Interviewer: The target is a NIPSNAP domain-containing protein from Thermobacillus: MFICFAEYRIAEENRERYLELMARLRPSYPMVYLYEGTDQPGLFVEVWEAGTREEAERLRAMRLAPDSPWNPVNRLASGTVRMWMFHSV

The starting binder is a nanobody, numbered sequentially along its chain: QVQLVESGGGLVQAGGSLRLSCAVSGRSASEYMMGWFRQAPGKEREFVAGIAGRPGRTYVADSAKGRFTISRDNAKNSVYLQMDSLKPEDTALYYCAAIPLANAYGYRNAEAYDYWGQGTQVTVSS

Structure prediction before any mutation:
């Protein structure tokens, strides 16, 4: 199993818009899990699951593409959204 | 390649229960969005339930909510559809299907799935 991991902050004034956007996006993306820092309000983590490395690379490329359906999330985040890949051990 | 084999279909009275099984071989079922679809005569295949990823998030069509439960046994590499409170309208050929998680954007749409079992018939009598 492989994952793509993204971590970013959402300012409090953008929180409601962010959660509404995620509620619209997530139903179409069953491979995505969303978390907020238990002790760090406003810090969000996306975990994207894939079966192979090539599939994970494709997900990362799609998530970060300029025309991605997820691009509005990037505009709400503080700073640049980056994604890293990990595999199970 | 992944291969899918359904079992557990049969004839049951309305109000009864059946448990369908999908044996998965070749790859781990957890690498896929696993779905159950059904097709009644003269109708298109429709999504019934799905399970994805780890720990295994589940999705159930509105027509089956509260009555059908999907589950996965990773040790047996198998997916199950528990069907309770069956109605004559549930009569159909039931298929197990799989799509790689990375391609699961349209998981409610039969055309999105790459791998299919041969199907198992469920018949619910009045």
């Amino acid at each position: 199993m492989f994952i793509c991991f993204a971590e970013y902050r959402i300012a409090e004034e953008n929180r409601e818009r962010y959660l509404e956007l995620m509620a619209r996006l997530r139903p179409s993306y069953p491979m995505v899990y969303l978390y907020e820092g238990t002790d760090q309000p406003g810090l969000f983590v996306e975990v994207w699951e894939a079966g192979t490395r090539e599939e994970a690379e494709r997900l990362r490329a799609m998530r970060l593409a300029p025309d991605s359906p997820w691009n509005p999330v990037n505009r709400l985040a503080s700073g640049t959204v980056r994604m890293w890949m990990f595999h199970s051990v | 390649q992944v291969q899918l084999v359904e079992s557990g279909g049969g004839l049951v009275q309305a109000g009864g229960s059946l448990r369908l099984s999908c044996a998965v071989s070749g790859r781990s079922a957890s690498e896929y969005m696993m779905g159950w679809f059904r097709q009644a005569p003269g109708k298109e295949r429709e999504f019934v339930a799905g399970i994805a990823g780890r720990p295994g998030r589940t999705y159930v069509a509105d027509s089956a909510k509260g009555r059908f439960t999907i589950s996965r046994d990773n040790a047996k590499n198998s997916v199950y559809l528990q069907m309770d409170s069956l109605k004559p309208e549930d009569t159909a050929l039931y298929y197990c299907a799989a799509i790689p998680l990375a391609n699961a954007y349209g998981y409610r749409n039969a055309e999105a799935y790459d791998y299919w079992g041969q199907g198992t018939q469920v018949t619910v009598s009045s």

Where do they meet?

Designer: The binder's CDR loops cover the target's Pro30–Tyr33 stretch, its strand residue Glu49 and a helix bearing Glu55, Arg58 and Leu59. Nothing here is measured: structures and outcomes alike come from computer prediction.

Interviewer: The first step changes the binder's CDR3: histidine in place of Leu101 and Tyr105, and tyrosine in place of Ala102. Both 101 and 105 touch target Met31, while 102 touches the helix. Is that likely to hurt the interaction?

Designer: Yes, it likely does. No reliable pose emerges, perhaps because rings crowd 101 and 102.

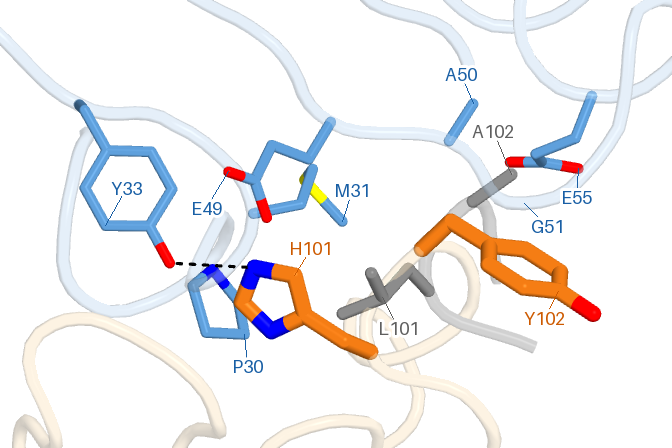
Binder Tyr102 and His101 near target Met31, Glu49 and Glu55, with old side chains gray, new ones orange and target residues blue. Dashes in these pictures mark polar contacts in a single prediction; a bond that most other predictions lack is treated as absent in the text.

Interviewer: Next, aspartate in place of Gly53 and leucine in place of Pro55, both in CDR2 by target Tyr33, plus tyrosine in place of Leu101. Does binding improve?

Designer: No, predicted binding worsens, with no dependable pose. Aspartate may repel the target's nearby Glu49.

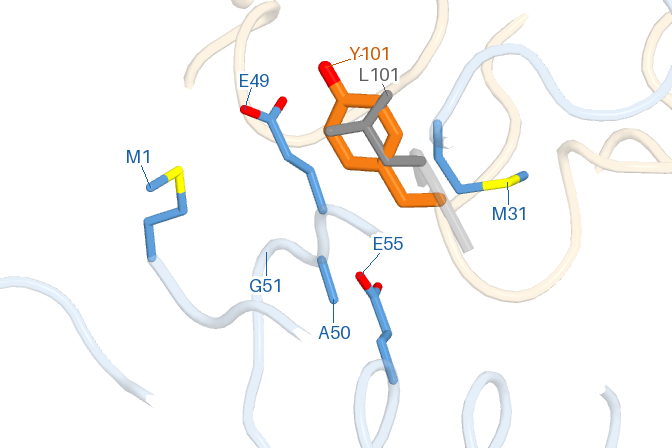
Binder Tyr101 near target Met31, Glu49 and Glu55.

Interviewer: Take histidine in place of Arg54, which contacts target Met1 and Glu49, with leucine in place of Pro55. These would impair recognition. True?

Designer: Not true; predicted recognition improves, making this the running best. Both positions keep their contacts, and binder Ala52 loses a backbone hydrogen bond to target Tyr33, so contacts don't explain the gain.

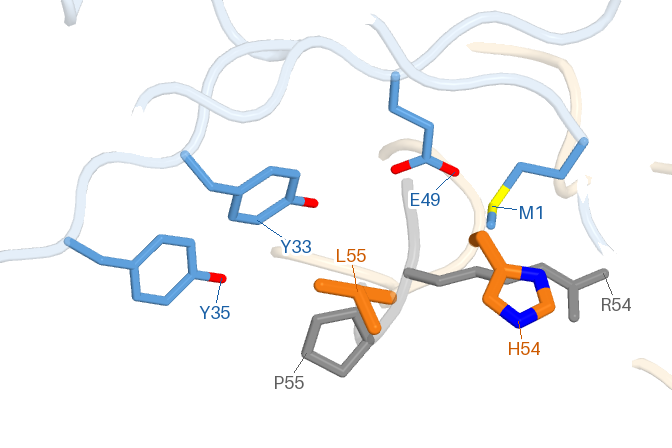
Binder His54 and Leu55 near target Met1, Tyr33 and Glu49.

Interviewer: Could isoleucine in place of Leu101, proline in place of Ala102 and alanine in place of Tyr107, which rests on target Pro30, tighten the hold?

Designer: No, the predicted hold is far looser and the pose uncertain. Proline may distort the loop, and alanine offers little packing surface.

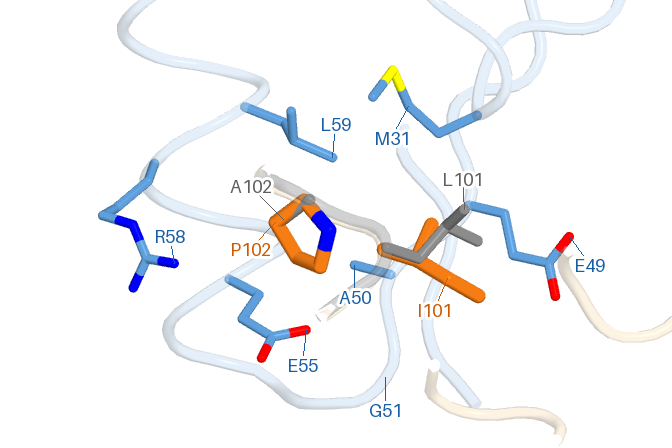
Binder Ile101 and Pro102, overlaid on the earlier pose, near target Glu49, Glu55 and Leu59.

Interviewer: Beside the target helix, would leucine in place of Pro100, serine in place of Ala102 and histidine in place of Asn103 leave binding unaffected?

Designer: No, computed binding drops. Ser102 and His103 both hydrogen-bond to target Arg58, but binder Met33 leaves target Pro30. New polar contacts may not repay lost packing.

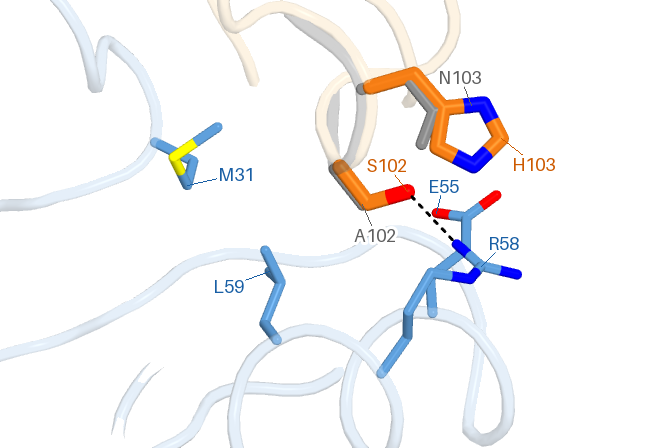
Binder Ser102 and His103 near target Glu55, Arg58 and Leu59.

Interviewer: Should glutamine in place of Asn103, which grazes target Arg58, and methionine in place of Tyr107 go into affinity maturation?

Designer: No; they undermine predicted binding and leave the pose unresolved. Target Pro30 may prefer a flat ring against it.

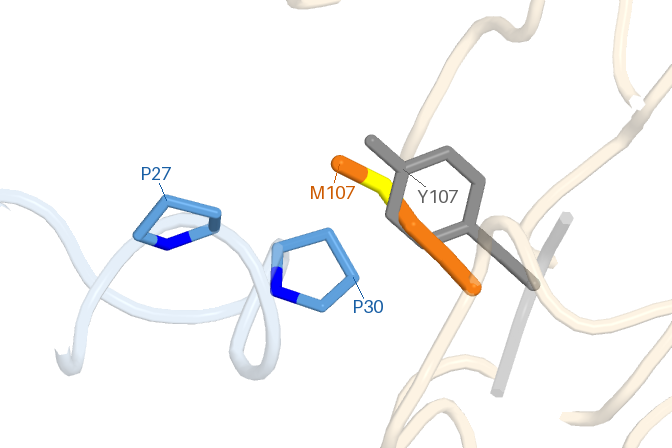
Binder Met107 near target Pro27 and Pro30.

Interviewer: Now isoleucine in place of His54, by target Met1 and Glu49; arginine in place of Leu55, on target Tyr33; and alanine in place of Ile99, which has no steady contact. Is harm likely?

Designer: Yes, severe harm is predicted, with no credible pose. Position 55 may need a nonpolar side chain.

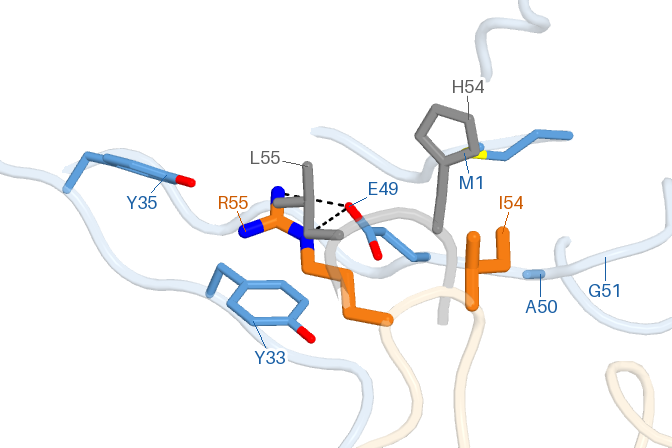
Binder Ile54 and Arg55 near target Met1, Tyr33 and Glu49.

Interviewer: Does aspartate in place of both Gly53 and Asn103, lightly touching target Glu49 and Arg58 respectively, improve binding?

Designer: No, predicted binding is much worse. Without a trustworthy pose, repulsion between binder Asp53 and target Glu49 remains a guess.

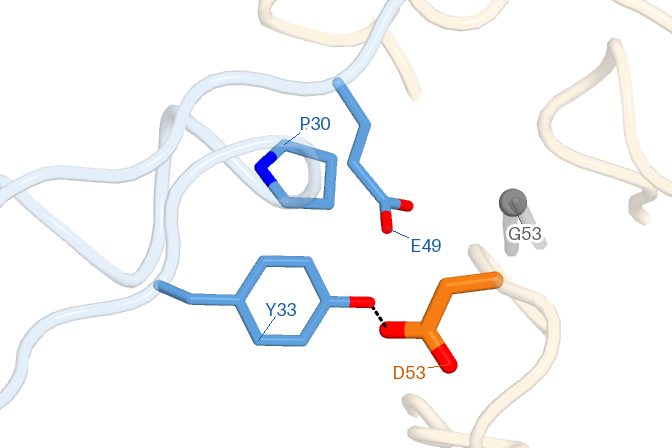
Binder Asp53 near target Pro30, Tyr33 and Glu49.

Interviewer: Valine in place of CDR1's Arg27, which brushes target Thr52, and isoleucine in place of Leu55 would impair recognition. True?

Designer: Not true; predicted recognition stays steady, and the running best stands. Val27 makes no lasting contact, while Ile55 still covers target Tyr33, suggesting either aliphatic shape serves.

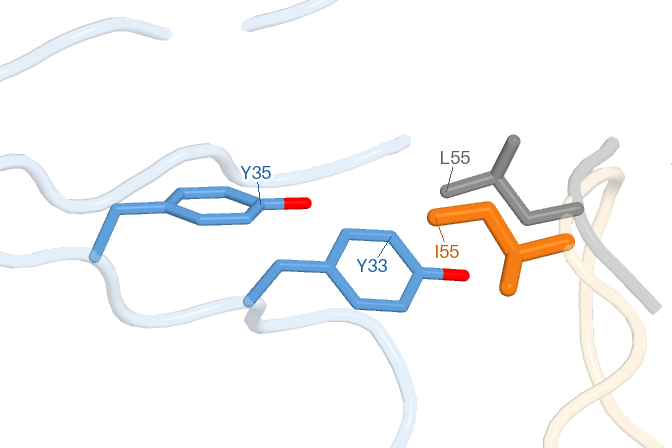
Binder Ile55 near target Tyr33 and Tyr35.

Interviewer: Could phenylalanine in place of Gly53, isoleucine in place of Ala104 and threonine in place of Tyr105 tighten the hold? The last two skim target Ser28, Pro30 and Met31.

Designer: No, a much looser hold is predicted, without a convincing pose. There may be little room at 53 or 104.

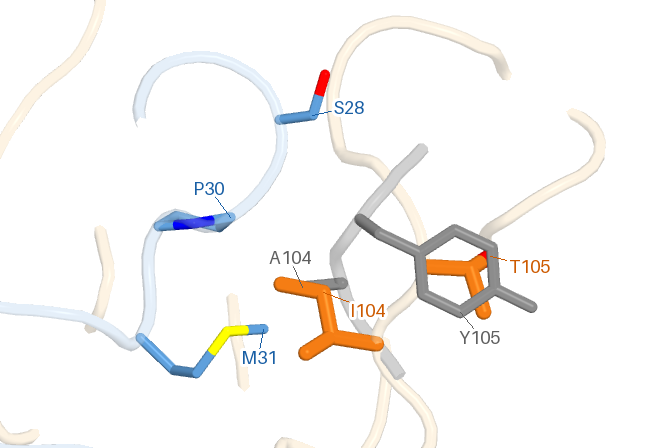
Binder Ile104 and Thr105, overlaid on the earlier pose, near target Ser28, Pro30 and Met31.

Interviewer: Would histidine in place of Pro100, just reaching target Glu55, and glutamate in place of Leu101, against target Met31 and Glu49, leave binding unaffected?

Designer: No, predicted binding falls sharply and no pose is reliable. An acid between the target's Glu49 and Glu55 is plausibly repelled.

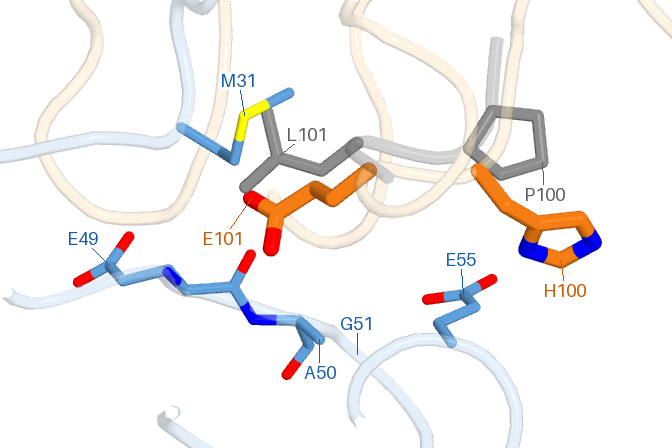
Binder Glu101 and His100 near target Met31, Glu49 and Glu55.

Interviewer: Consider leucine in place of Ala52, which grazes target Tyr33, isoleucine in place of Leu101, and serine in place of Arg108, which lacks steady contact. Should they go into maturation?

Designer: Yes; they boost predicted binding and join the running best. Leu52 reaches target Pro30 and Met31, Ile101 lies against target Glu49 and Ala50, and binder Ala102 gains a backbone hydrogen bond to target Glu55. Binder Met33 loses its contact, but nonpolar packing may be better overall.

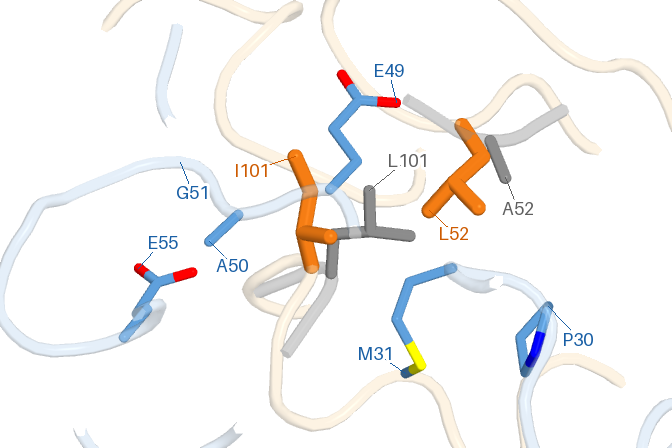
Binder Ile101 and Leu52 near target Pro30, Met31, Glu49 and Ala50.

Interviewer: Are arginine in place of Gly53 and serine in place of Ile101, both by target Glu49, likely to hurt?

Designer: Yes, badly, in the prediction, and the pose is doubtful. Serine gives up packing surface, and even an oppositely charged partner for that glutamate may not fit at 53.

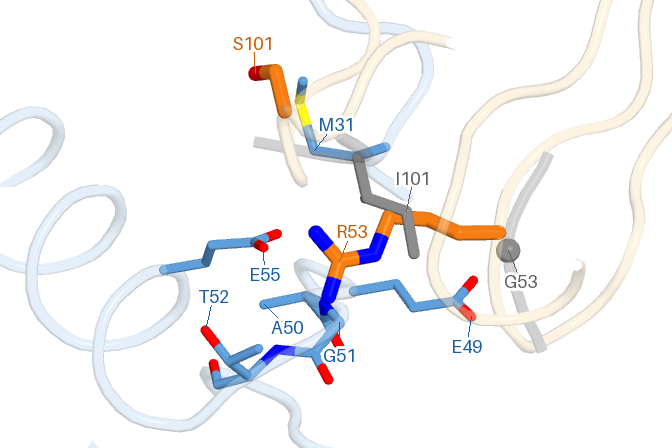
Binder Ser101 and Arg53, overlaid on the earlier pose, near target Met31 and Glu49.

Interviewer: Binder Arg57 lies on target Tyr33 and hydrogen-bonds to target Val32's backbone. Does lysine in place of Arg57, with glycine in place of Pro100 and leucine in place of Ile101, improve binding?

Designer: No, computed binding is far worse. Lys57 bonds to target Pro30's backbone instead, and Leu101 takes over the bond to target Glu55 from binder Ala102. Losing arginine's bond or proline's stiffness could be responsible.

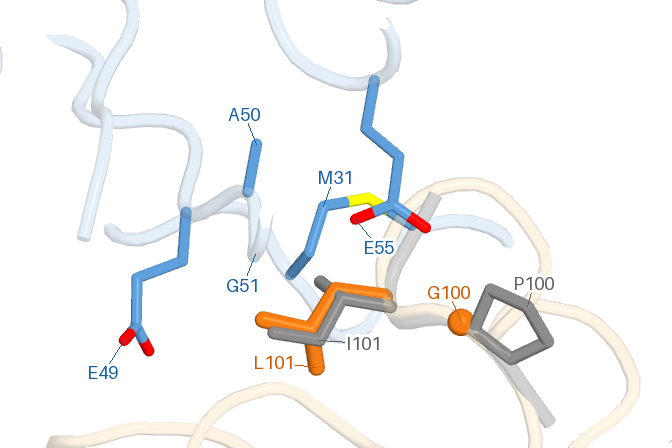
Binder Leu101 and Gly100 near target Glu49, Ala50 and Glu55.

Interviewer: Next come glutamine in place of His54, bonded to target Glu49; glutamate in place of Tyr59, bonded to and resting on target Pro30; and aspartate in place of Tyr105, skimming that same loop. Recognition would suffer. True?

Designer: Not true; predicted recognition improves greatly, and all three enter the running best. Gln54 keeps the backbone bond, Glu59 has no steady contact, and Asp105 only brushes target Ser28. However, binder Met33 and Ala104 now meet target Pro30, and binder Ile101 meets target Met31. Removing two rings may let neighbors settle closer, though no replacement is isolated.

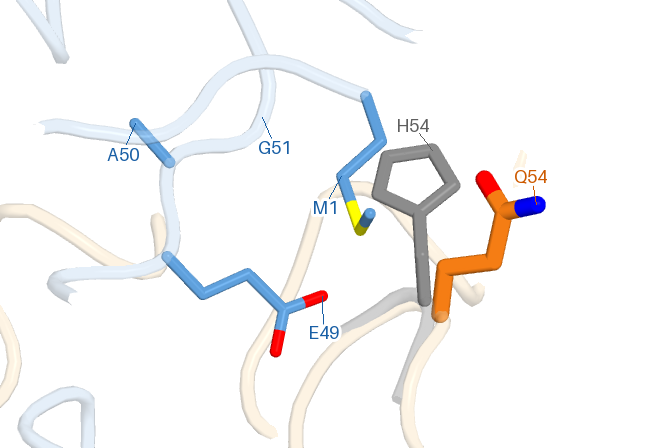
Binder Gln54 near target Met1 and Glu49.

Interviewer: Could arginine in place of Leu55, with lysine in place of both Arg57 and Ile101, tighten the hold? The first two cover target Tyr33; the last touches target Met31, Glu49 and Ala50.

Designer: No, the predicted hold is far weaker, with no settled pose. Charges probably substitute poorly for nonpolar packing, even near a glutamate.

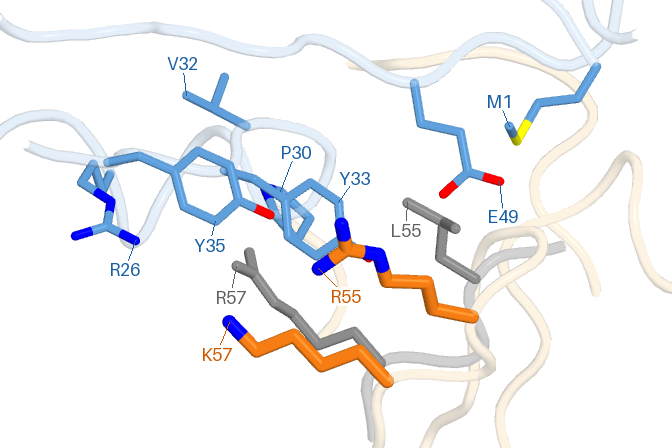
Binder Lys57 and Arg55, overlaid on the earlier pose, near target Val32, Tyr33 and Glu49.

Interviewer: Would isoleucine in place of Arg27 and leucine in place of Gly53, both making only faint contact, leave binding unaffected?

Designer: No, predicted binding drops steeply and the pose is unreliable. Valine was tolerated at 27, so suspicion falls on 53.

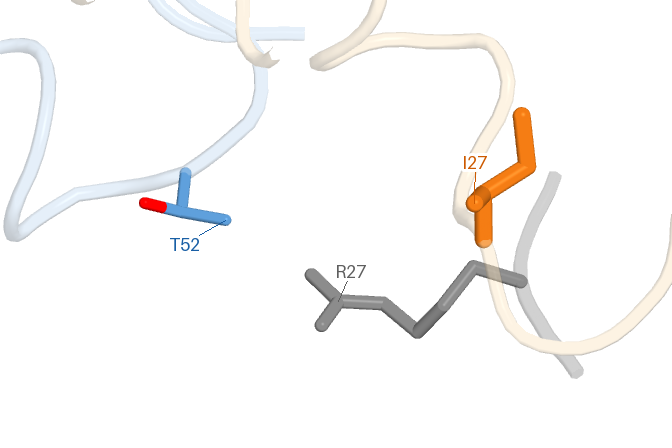
Binder Ile27, overlaid on the earlier pose, near target Thr52.

Interviewer: Should leucine in place of both Met33 and Ala102, which touch target Pro30 and the helix respectively, and glutamate in place of Asp105 go into maturation?

Designer: No; they weaken predicted binding. Leu33 loses its contact. Leu102 adds packing on target Arg58 but loses the backbone bond, and hydrogen bonds from binder Asn103 and Gly106 disappear. Extra bulk may displace CDR3.

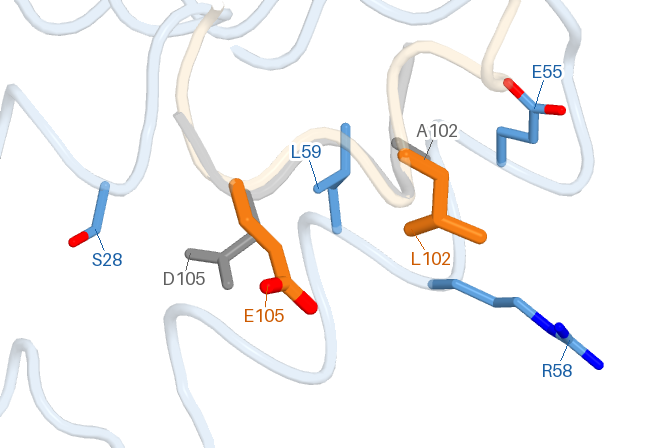
Binder Leu102 and Glu105 near target Ser28, Glu55, Arg58 and Leu59.

Interviewer: Are valine in place of Leu52, on target Pro30 and Met31, aspartate in place of Gly53 and serine in place of Asp105 likely to hurt?

Designer: Yes, a large loss is predicted, with no dependable pose. Valine may fall short, and Gly53 is again replaced.

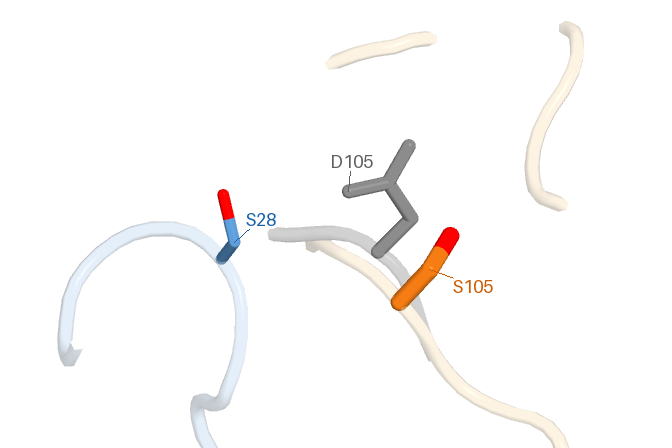
Binder Ser105, overlaid on the earlier pose, near target Ser28.

Interviewer: Which design is best overall?

Designer: The one carrying Leu52, Gln54, Leu55, Glu59, Ile101, Asp105 and Ser108, predicted to bind far better than the start, with a confident interface: QVQLVESGGGLVQAGGSLRLSCAVSGRSASEYMMGWFRQAPGKEREFVAGILGQLGRTEVADSAKGRFTISRDNAKNSVYLQMDSLKPEDTALYYCAAIPIANADGYSNAEAYDYWGQGTQVTVSS

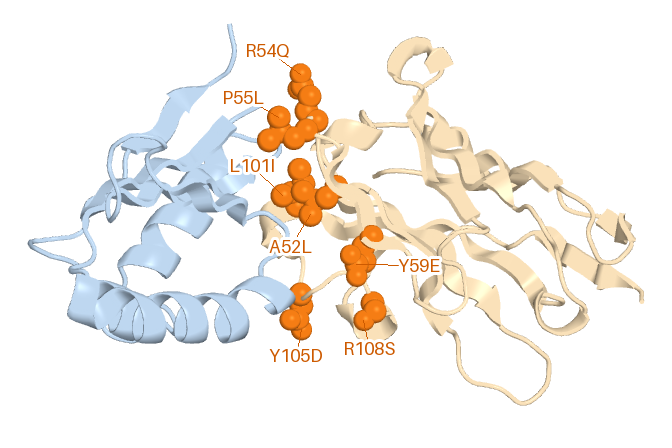
The final complex, target pale blue and binder pale orange, with side chains differing from the start as orange spheres.

Interviewer: What does this target want from a binder?

Designer: The predictions favor nonpolar cover for target Pro30 and Met31, supplied by binder Met33, Leu52, Ile101, Ala104 and Tyr107. Target Tyr33 takes an aliphatic residue at binder 55 alongside Arg57, which also bonds to the target backbone. Binder 54 and 55 hydrogen-bond through their backbones to target Glu49. At the helix, the predictions favor small Ala102, and Asn103 bonded to target Arg58, while binder 59 and 105 need no aromatic ring.

They disfavor charges at binder 55 or 101, bulk at 102, and replacing Pro100 or Gly53. Those replacements always came with others, so these are patterns rather than isolated effects.